# Side-chain swaps in a nanobody modelled against archaeal CutA

The target is CutA, a divalent-cation tolerance protein from Archaea. The site spans helices, strands and loops, and mixes aromatic and acidic side chains.

Target sequence: MDKTIWLVQTTLPGNMIEPMIGDWSTDFVRDGLTKCVQRSKITSIYEWEKNIQNSEEWRLQMKVTNEKKDILIKLIKEKHPYDLPQIIYWKVETTSDYARWVEE

Starting nanobody (VHH) sequence: QLQLQESGPGLVKPSETLSLTCTVSGGSISIKYKIWGWIRQPPGKGLEWIGHILYGVGTEYNPSLENRVTISVDTSKNQFSLKLSSVTAADTAVYYCARPISSPIFFGHRGQGTLVTVSS

Predicted complex (target, then binder):
Amino acid sequence: MDKTIWLVQTTLPGNMIEPMIGDWSTDFVRDGLTKCVQRSKITSIYEWEKNIQNSEEWRLQMKVTNEKKDILIKLIKEKHPYDLPQIIYWKVETTSDYARWVEE
Amino acid sequence: QLQLQESGPGLVKPSETLSLTCTVSGGSISIKYKIWGWIRQPPGKGLEWIGHILYGVGTEYNPSLENRVTISVDTSKNQFSLKLSSVTAADTAVYYCARPISSPIFFGHRGQGTLVTVSS
Repeated sequence: MDKTIWLVQTTLPGNMIEPMIGDWSTDFVRDGLTKCVQRSKITSIYEWEKNIQNSEEWRLQMKVTNEKKDILIKLIKEKHPYDLPQIIYWKVETTSDYARWVEE
Repeated sequence: QLQLQESGPGLVKPSETLSLTCTVSGGSISIKYKIWGWIRQPPGKGLEWIGHILYGVGTEYNPSLENRVTISVDTSKNQFSLKLSSVTAADTAVYYCARPISSPIFFGHRGQGTLVTVSS
């Protein structure tokens, strides 16, 4: 019984409207790579060209099996608006029923 | 590698339409979800987003400019363009075509810029 899945996270530009986020996200669900794409609006503080920036972004989270993780990451990179997107991932523990649902 | 180059007139009369073209080399603009956009920097001010195309999906414009802005693509020339109507002296700026480089840096990959002066 494997209770471990992967959480994959990326960000999209905050000035994309929500229907565009939905359009971008739909293929991952439709292609069976993840069961659900969750999104939230976040803000980021960073330095660029010696100035502090404060920008809005969309944070997207997906749960994925180990088998599908690399395929998902590859597709995220291919479709990403950024040349060097933030793509981070880590293993998470979950309940057996939820892990089984992600795996299906 | 990927390069962006602005072209167009540097002087525009008030009330006329500012028209610029960005030529993309080293990569294709016709890949779905890639973002191609325009920003500007008025003298002594910070960068201002004008708008962008999300290829294959649609356009987004800065709300403060949205009724004056049109951004379009010519895939046969691997170019995209900006039209800003009814210009005034307030539209004098260095204009850049741009795209996202590394998250969260939305405008980090851009051309050299071209100064457009609105003057009689």

All structures and binding outcomes here are computer predictions, not measurements. Residues are numbered sequentially along each chain, without an antibody scheme.

Initially, the binder's CDR1 meets target Asp23, Trp24, His80 and Pro81, and CDR2 touches target Met20. CDR3 runs along the target loop from Pro81 to Leu84 and reaches target Tyr46 and Trp48. Each step swaps binder residues in the working design, the best so far, and is judged against it.

## Step 1: Pro104 to Trp

With Pro104 to Trp, the predicted grip on the target loosens. This CDR3 proline rests against target Tyr46 and Glu57. Tryptophan keeps only Tyr46, which binder Ile105 loses, suggesting that the large ring disturbs the loop's fit. Proline stays.

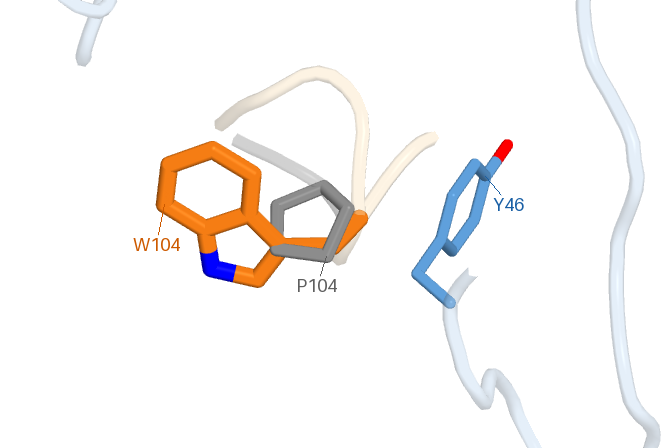
Pro104 to Trp beside target Tyr46, with the old side chain gray, the new one orange and the target blue. Throughout, dashed lines are the polar contacts of just the one model drawn; the text goes by what most predictions agree on, which may be fewer bonds.

## Step 2: Ser103 to Leu and Phe106 to Val

After Ser103 to Leu and Phe106 to Val, modelled binding improves. Serine only grazes target Glu57 and Tyr82, and phenylalanine has no stable partner. Both replacements lie against target Tyr46, and valine also reaches target Trp48. Covering these aromatic rings with aliphatic groups plausibly explains the gain. Both swaps enter the working design.

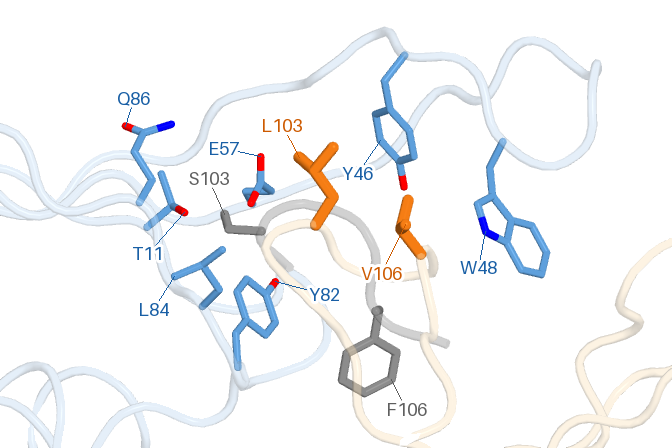
Ser103 to Leu and Phe106 to Val near target Tyr46, Trp48 and Tyr82.

## Step 3: Tyr33 to Val and Pro100 to Lys

Carrying Tyr33 to Val and Pro100 to Lys, the binder is predicted to be far weaker. In CDR1, Tyr33 contacts target Met16, Met20 and Trp24 and hydrogen-bonds to target Asp23. In CDR3, Pro100 meets target Tyr82 and bonds backbone to backbone with target Asp83. The variant cannot be placed reliably, so its contacts are unknown and neither swap can be singled out. Both are dropped.

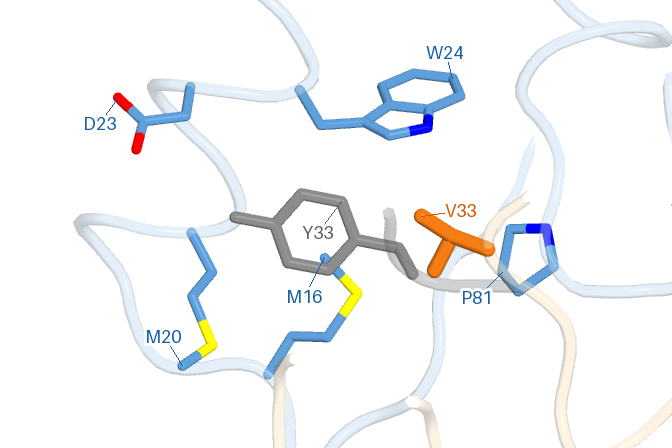
Tyr33 to Val with target Met16, Met20, Asp23 and Trp24.

## Step 4: Tyr33 to Phe and Ser102 to Asp

Once Tyr33 to Phe and Ser102 to Asp are made, the binder is expected to bind more loosely. Phenylalanine keeps the hydrophobic contacts but lacks the hydroxyl that bonds to target Asp23. Aspartate, like serine, only skims the surface, but brings a negative charge near target Glu57. Either effect could contribute, and neither swap is kept.

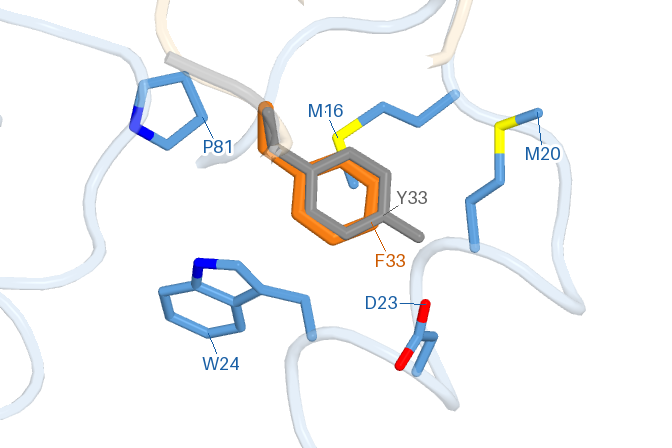
Tyr33 to Phe with target Met20, Asp23 and Trp24.

## Step 5: Pro100 to Val and Ile105 to Tyr

Together, Pro100 to Val and Ile105 to Tyr help predicted binding. Valine preserves proline's contacts with target Tyr82 and Asp83. Tyrosine retains target Tyr46 and Gln53, trades target Trp48 for Ser55, and adds a backbone hydrogen bond to Tyr46. That bond may anchor CDR3, although the swaps are not tested separately. Both are carried forward.

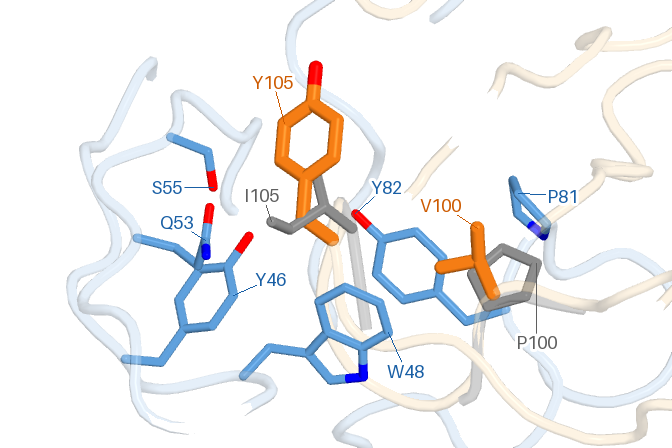
Pro100 to Val and Ile105 to Tyr among target Tyr46, Gln53, Ser55 and Tyr82.

## Step 6: Arg99 to Ser

Following Arg99 to Ser, the binder is computed to bind more weakly. The CDR3 arginine forms a salt bridge with target Asp83, where serine offers only a hydrogen bond. Binder Lys34 takes over the bridge but gives up its bonds to the backbone of target Glu78 and His80, apparently a poor exchange. Arginine stays.

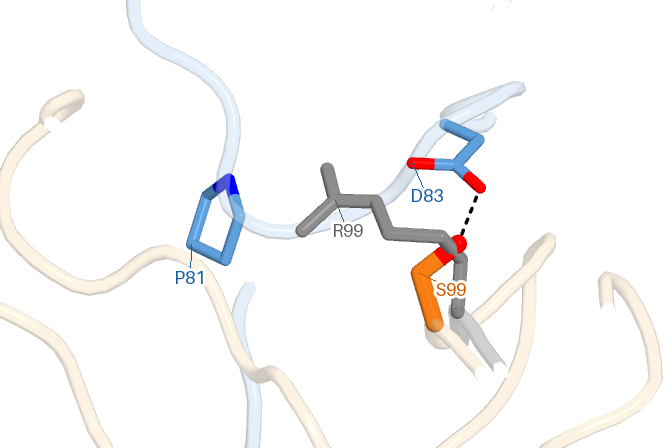
Arg99 to Ser beside target Pro81 and Asp83.

## Step 7: Lys34 to Tyr and Pro104 to Val

With Lys34 to Tyr and Pro104 to Val, the modelled grip loosens sharply. Tyrosine keeps lysine's hydrogen bond to target Glu78 but not the one to His80. Proline nestles among target Tyr46, Ser55, Glu57 and Tyr82, whereas valine merely brushes the two tyrosines. Binder Tyr105 also leaves target Tyr46, so both loops may suffer. The pair is discarded.

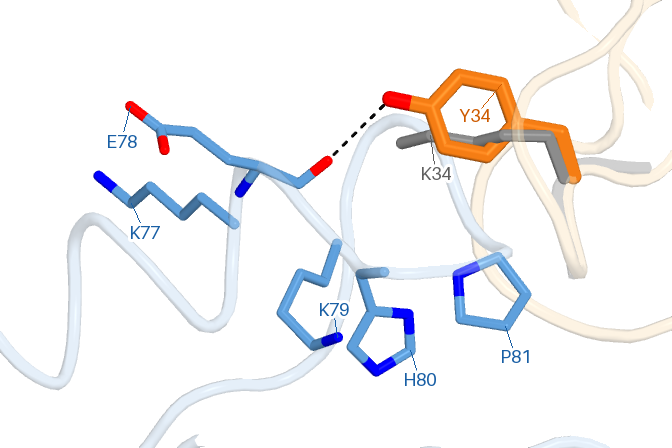
Lys34 to Tyr beside target Glu78 and His80.

## Step 8: Ile35 to Leu and Ile101 to Ala

After Ile35 to Leu and Ile101 to Ala, predicted binding is reduced. In CDR1, leucine keeps target Tyr82 and exchanges packing against target Pro81 for a backbone hydrogen bond. In CDR3, alanine retains the backbone bonds to target Asp83 and Leu84 but loses the hydrophobic contact with Leu84, a possible cause. Both isoleucines stay.

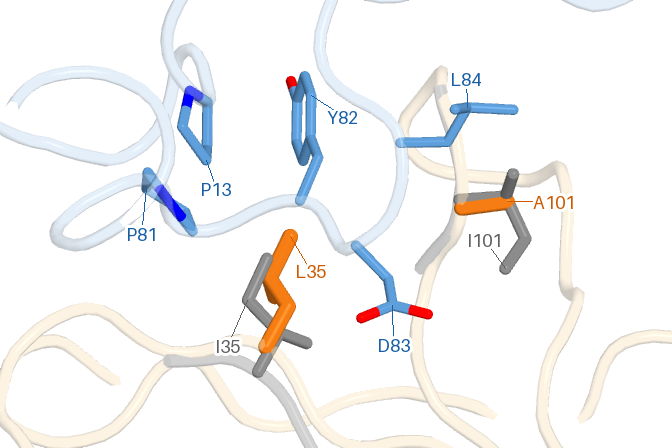
Ile35 to Leu and Ile101 to Ala along target Pro81 through Leu84.

## Step 9: Leu103 to Pro

Carrying Leu103 to Pro, the binder is expected to be much weaker. Both residues contact target Tyr46, and binder Tyr105 parting from target Gln53 hardly explains so large a drop. Proline's restricted backbone may strain CDR3 beside binder Pro104. Leucine is retained.

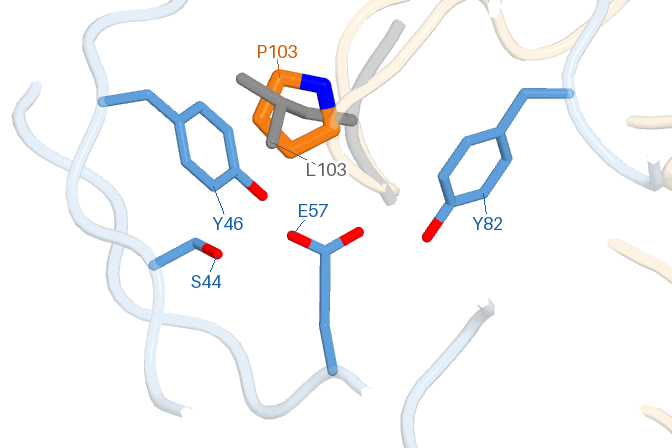
Leu103 to Pro near target Tyr46, Glu57 and Tyr82.

## Step 10: Ile101 to Glu and Val106 to Phe

Once Ile101 to Glu and Val106 to Phe are made, the modelled complex is far looser. Both positions keep their partners, but the salt bridge from binder Arg99 to target Asp83 disappears. The new carboxylate may repel Asp83, though phenylalanine could share the blame. Neither swap is kept.

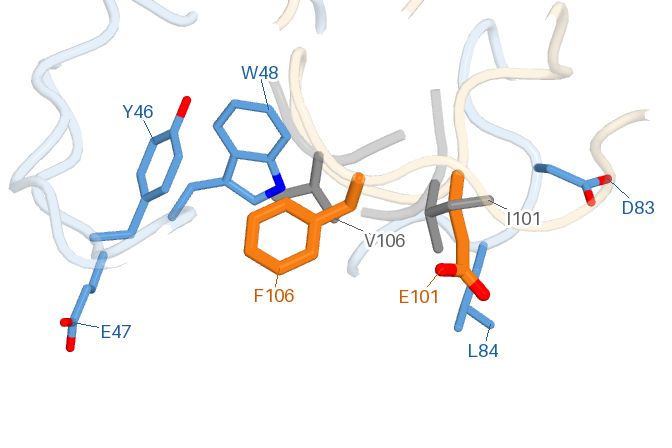
Ile101 to Glu and Val106 to Phe with target Tyr46, Trp48, Asp83 and Leu84.

## Step 11: Ser102 to Tyr

Ser102 to Tyr hurts predicted binding. Tyrosine settles against target Leu84, which serine scarcely reaches. However, binder Pro104 and Tyr105 both lose their packing against target Tyr46, suggesting that added bulk shifts the loop. Serine stays.

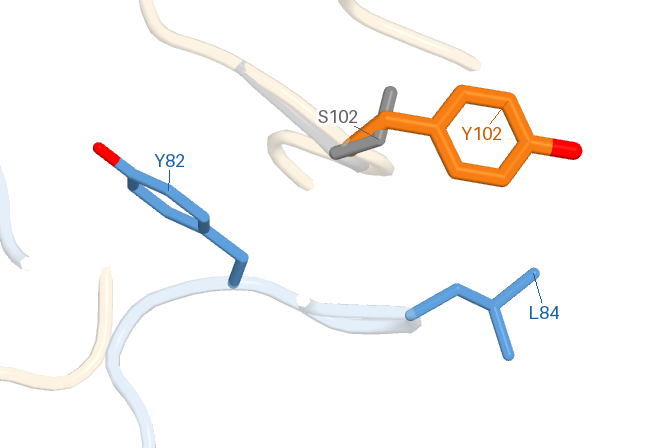
Ser102 to Tyr beside target Tyr82 and Leu84.

## Step 12: Tyr33 to Phe and Phe107 to Met

Following Tyr33 to Phe and Phe107 to Met, computed binding is weaker. The CDR3 methionine maintains contact with target Trp48 and adds a backbone hydrogen bond to it, while binder position 33 again loses its bond to target Asp23. This repetition points to the hydroxyl without isolating it. Both swaps are dropped.

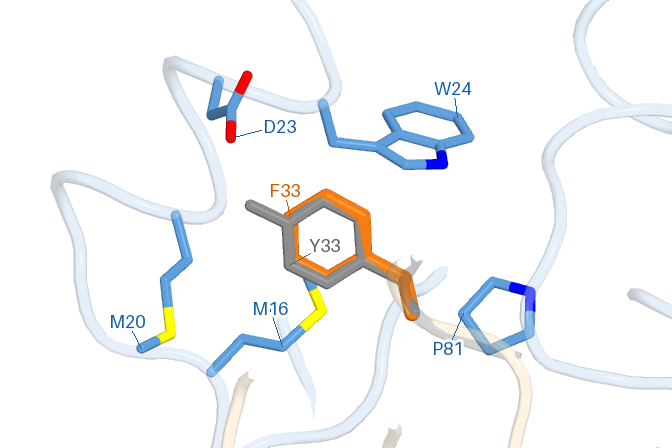
Tyr33 to Phe among target Met16, Met20, Asp23 and Trp24.

## Step 13: Val100 to Pro and Val106 to Phe

With Val100 to Pro and Val106 to Phe, the predicted grip slackens. These restored starting residues contact the same partners as the valines, yet binder Tyr105 loses its packing against target Tyr46 and Gln53. The cost may therefore be indirect. Both valines remain.

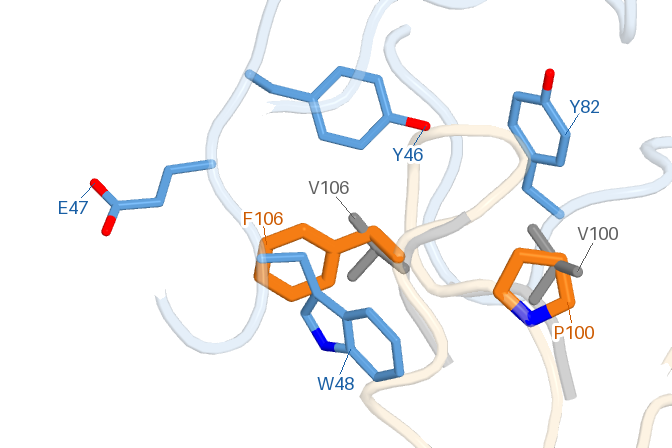
Val100 to Pro and Val106 to Phe near target Tyr46, Trp48 and Tyr82.

## Step 14: Ile101 to Thr

After Ile101 to Thr, modelled binding declines. The smaller, more polar threonine preserves the backbone bonds but no longer packs against target Leu84, and binder Tyr105 also loses contacts. Together with the alanine and glutamate variants, this suggests a need for a sizeable nonpolar side chain. Isoleucine stays.

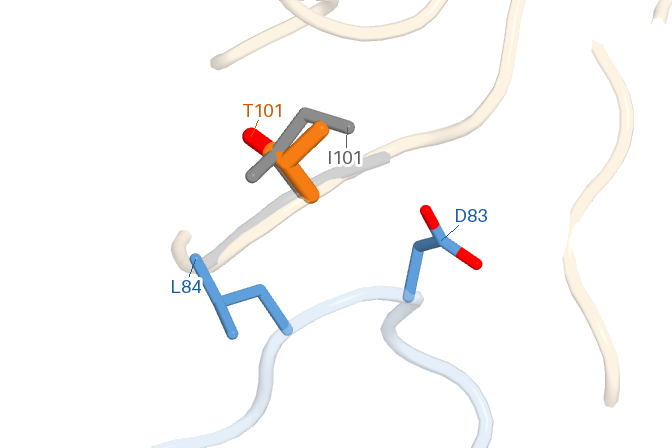
Ile101 to Thr beside target Asp83 and Leu84.

## Step 15: Ile35 to Phe

Carrying Ile35 to Phe, the binder is predicted to be stronger. The ring keeps isoleucine's contacts with target Pro81 and Tyr82 and extends to target Pro13, probably filling this nonpolar patch better. In CDR2, Leu54 gains target Pro13 and Val57 gains target Asn15. The swap joins the working design.

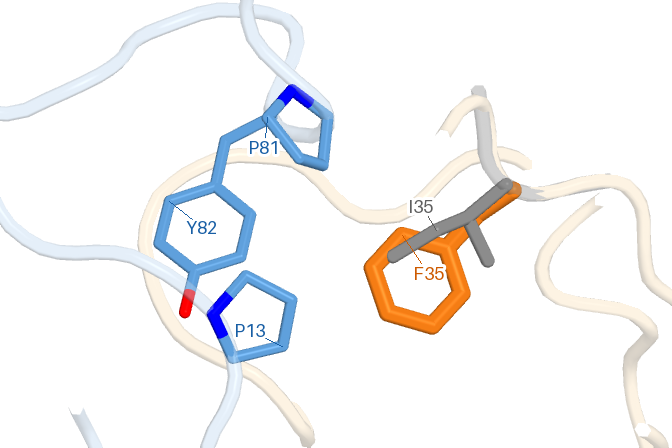
Ile35 to Phe among target Pro13, Pro81 and Tyr82.

## Step 16: Phe35 to Leu and Ser102 to His

Once Phe35 to Leu and Ser102 to His are made, the binder is expected to hold less tightly. Leucine gains a backbone bond to target Pro81 but loses target Pro13, while histidine engages no more than serine does. The result is consistent with a benefit from the ring's reach. Neither swap is kept.

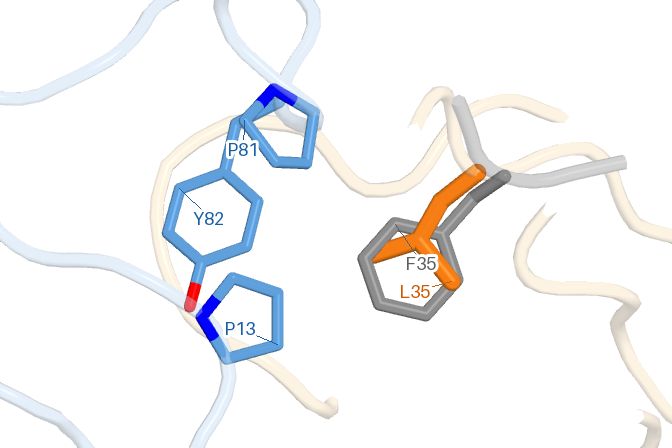
Phe35 to Leu with target Pro13, Pro81 and Tyr82.

## Step 17: Gly56 to Lys and Val57 to Leu

Gly56 to Lys with Val57 to Leu, both in CDR2, hurts computed binding. Lysine, like glycine, only grazes target Met20. Leucine keeps target Asn15 and Met20 but loses Met16, and binder Leu54 leaves target Pro13. The larger residues may unseat the loop, and both are discarded.

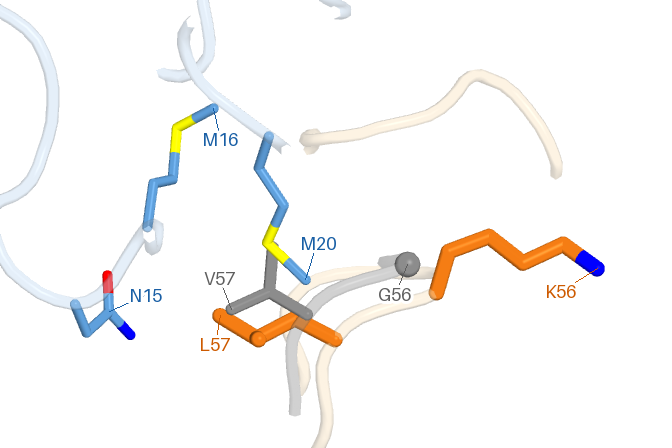
Gly56 to Lys and Val57 to Leu near target Asn15, Met16 and Met20.

## The final design and what CutA favors

The best design emerges from step 15 and is predicted to bind far better than the start. It carries Ile35 to Phe, Pro100 to Val, Ser103 to Leu, Ile105 to Tyr and Phe106 to Val.

Final sequence: QLQLQESGPGLVKPSETLSLTCTVSGGSISIKYKFWGWIRQPPGKGLEWIGHILYGVGTEYNPSLENRVTISVDTSKNQFSLKLSSVTAADTAVYYCARVISLPYVFGHRGQGTLVTVSS

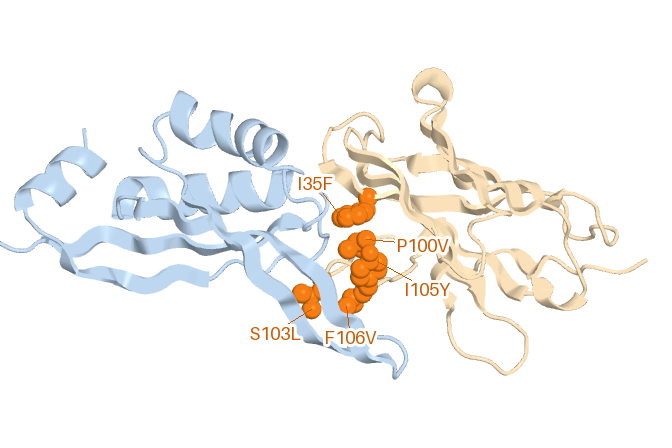
The final complex, with the target pale blue, the binder pale orange and side chains that differ from the start as orange spheres.

The predictions favor a largely hydrophobic CDR3. Binder Val100 and Ile101 pair with the target backbone while covering target Tyr82 and Leu84. Binder Leu103, Pro104, Tyr105 and Val106 gather around target Tyr46, and a positive Arg99 answers target Asp83. In CDR1, they favor an aromatic ring with a hydroxyl at 33 for target Asp23 and its nonpolar neighbors, lysine at 34 for the target backbone, and phenylalanine at 35 between target Pro13 and Pro81.

They disfavor shortening binder Arg99, small or polar residues at 101, bulk at 102, proline at 103 and replacing proline at 104. On evidence from paired swaps only, they also disfavor phenylalanine at 106 and enlarging CDR2 positions 56 and 57.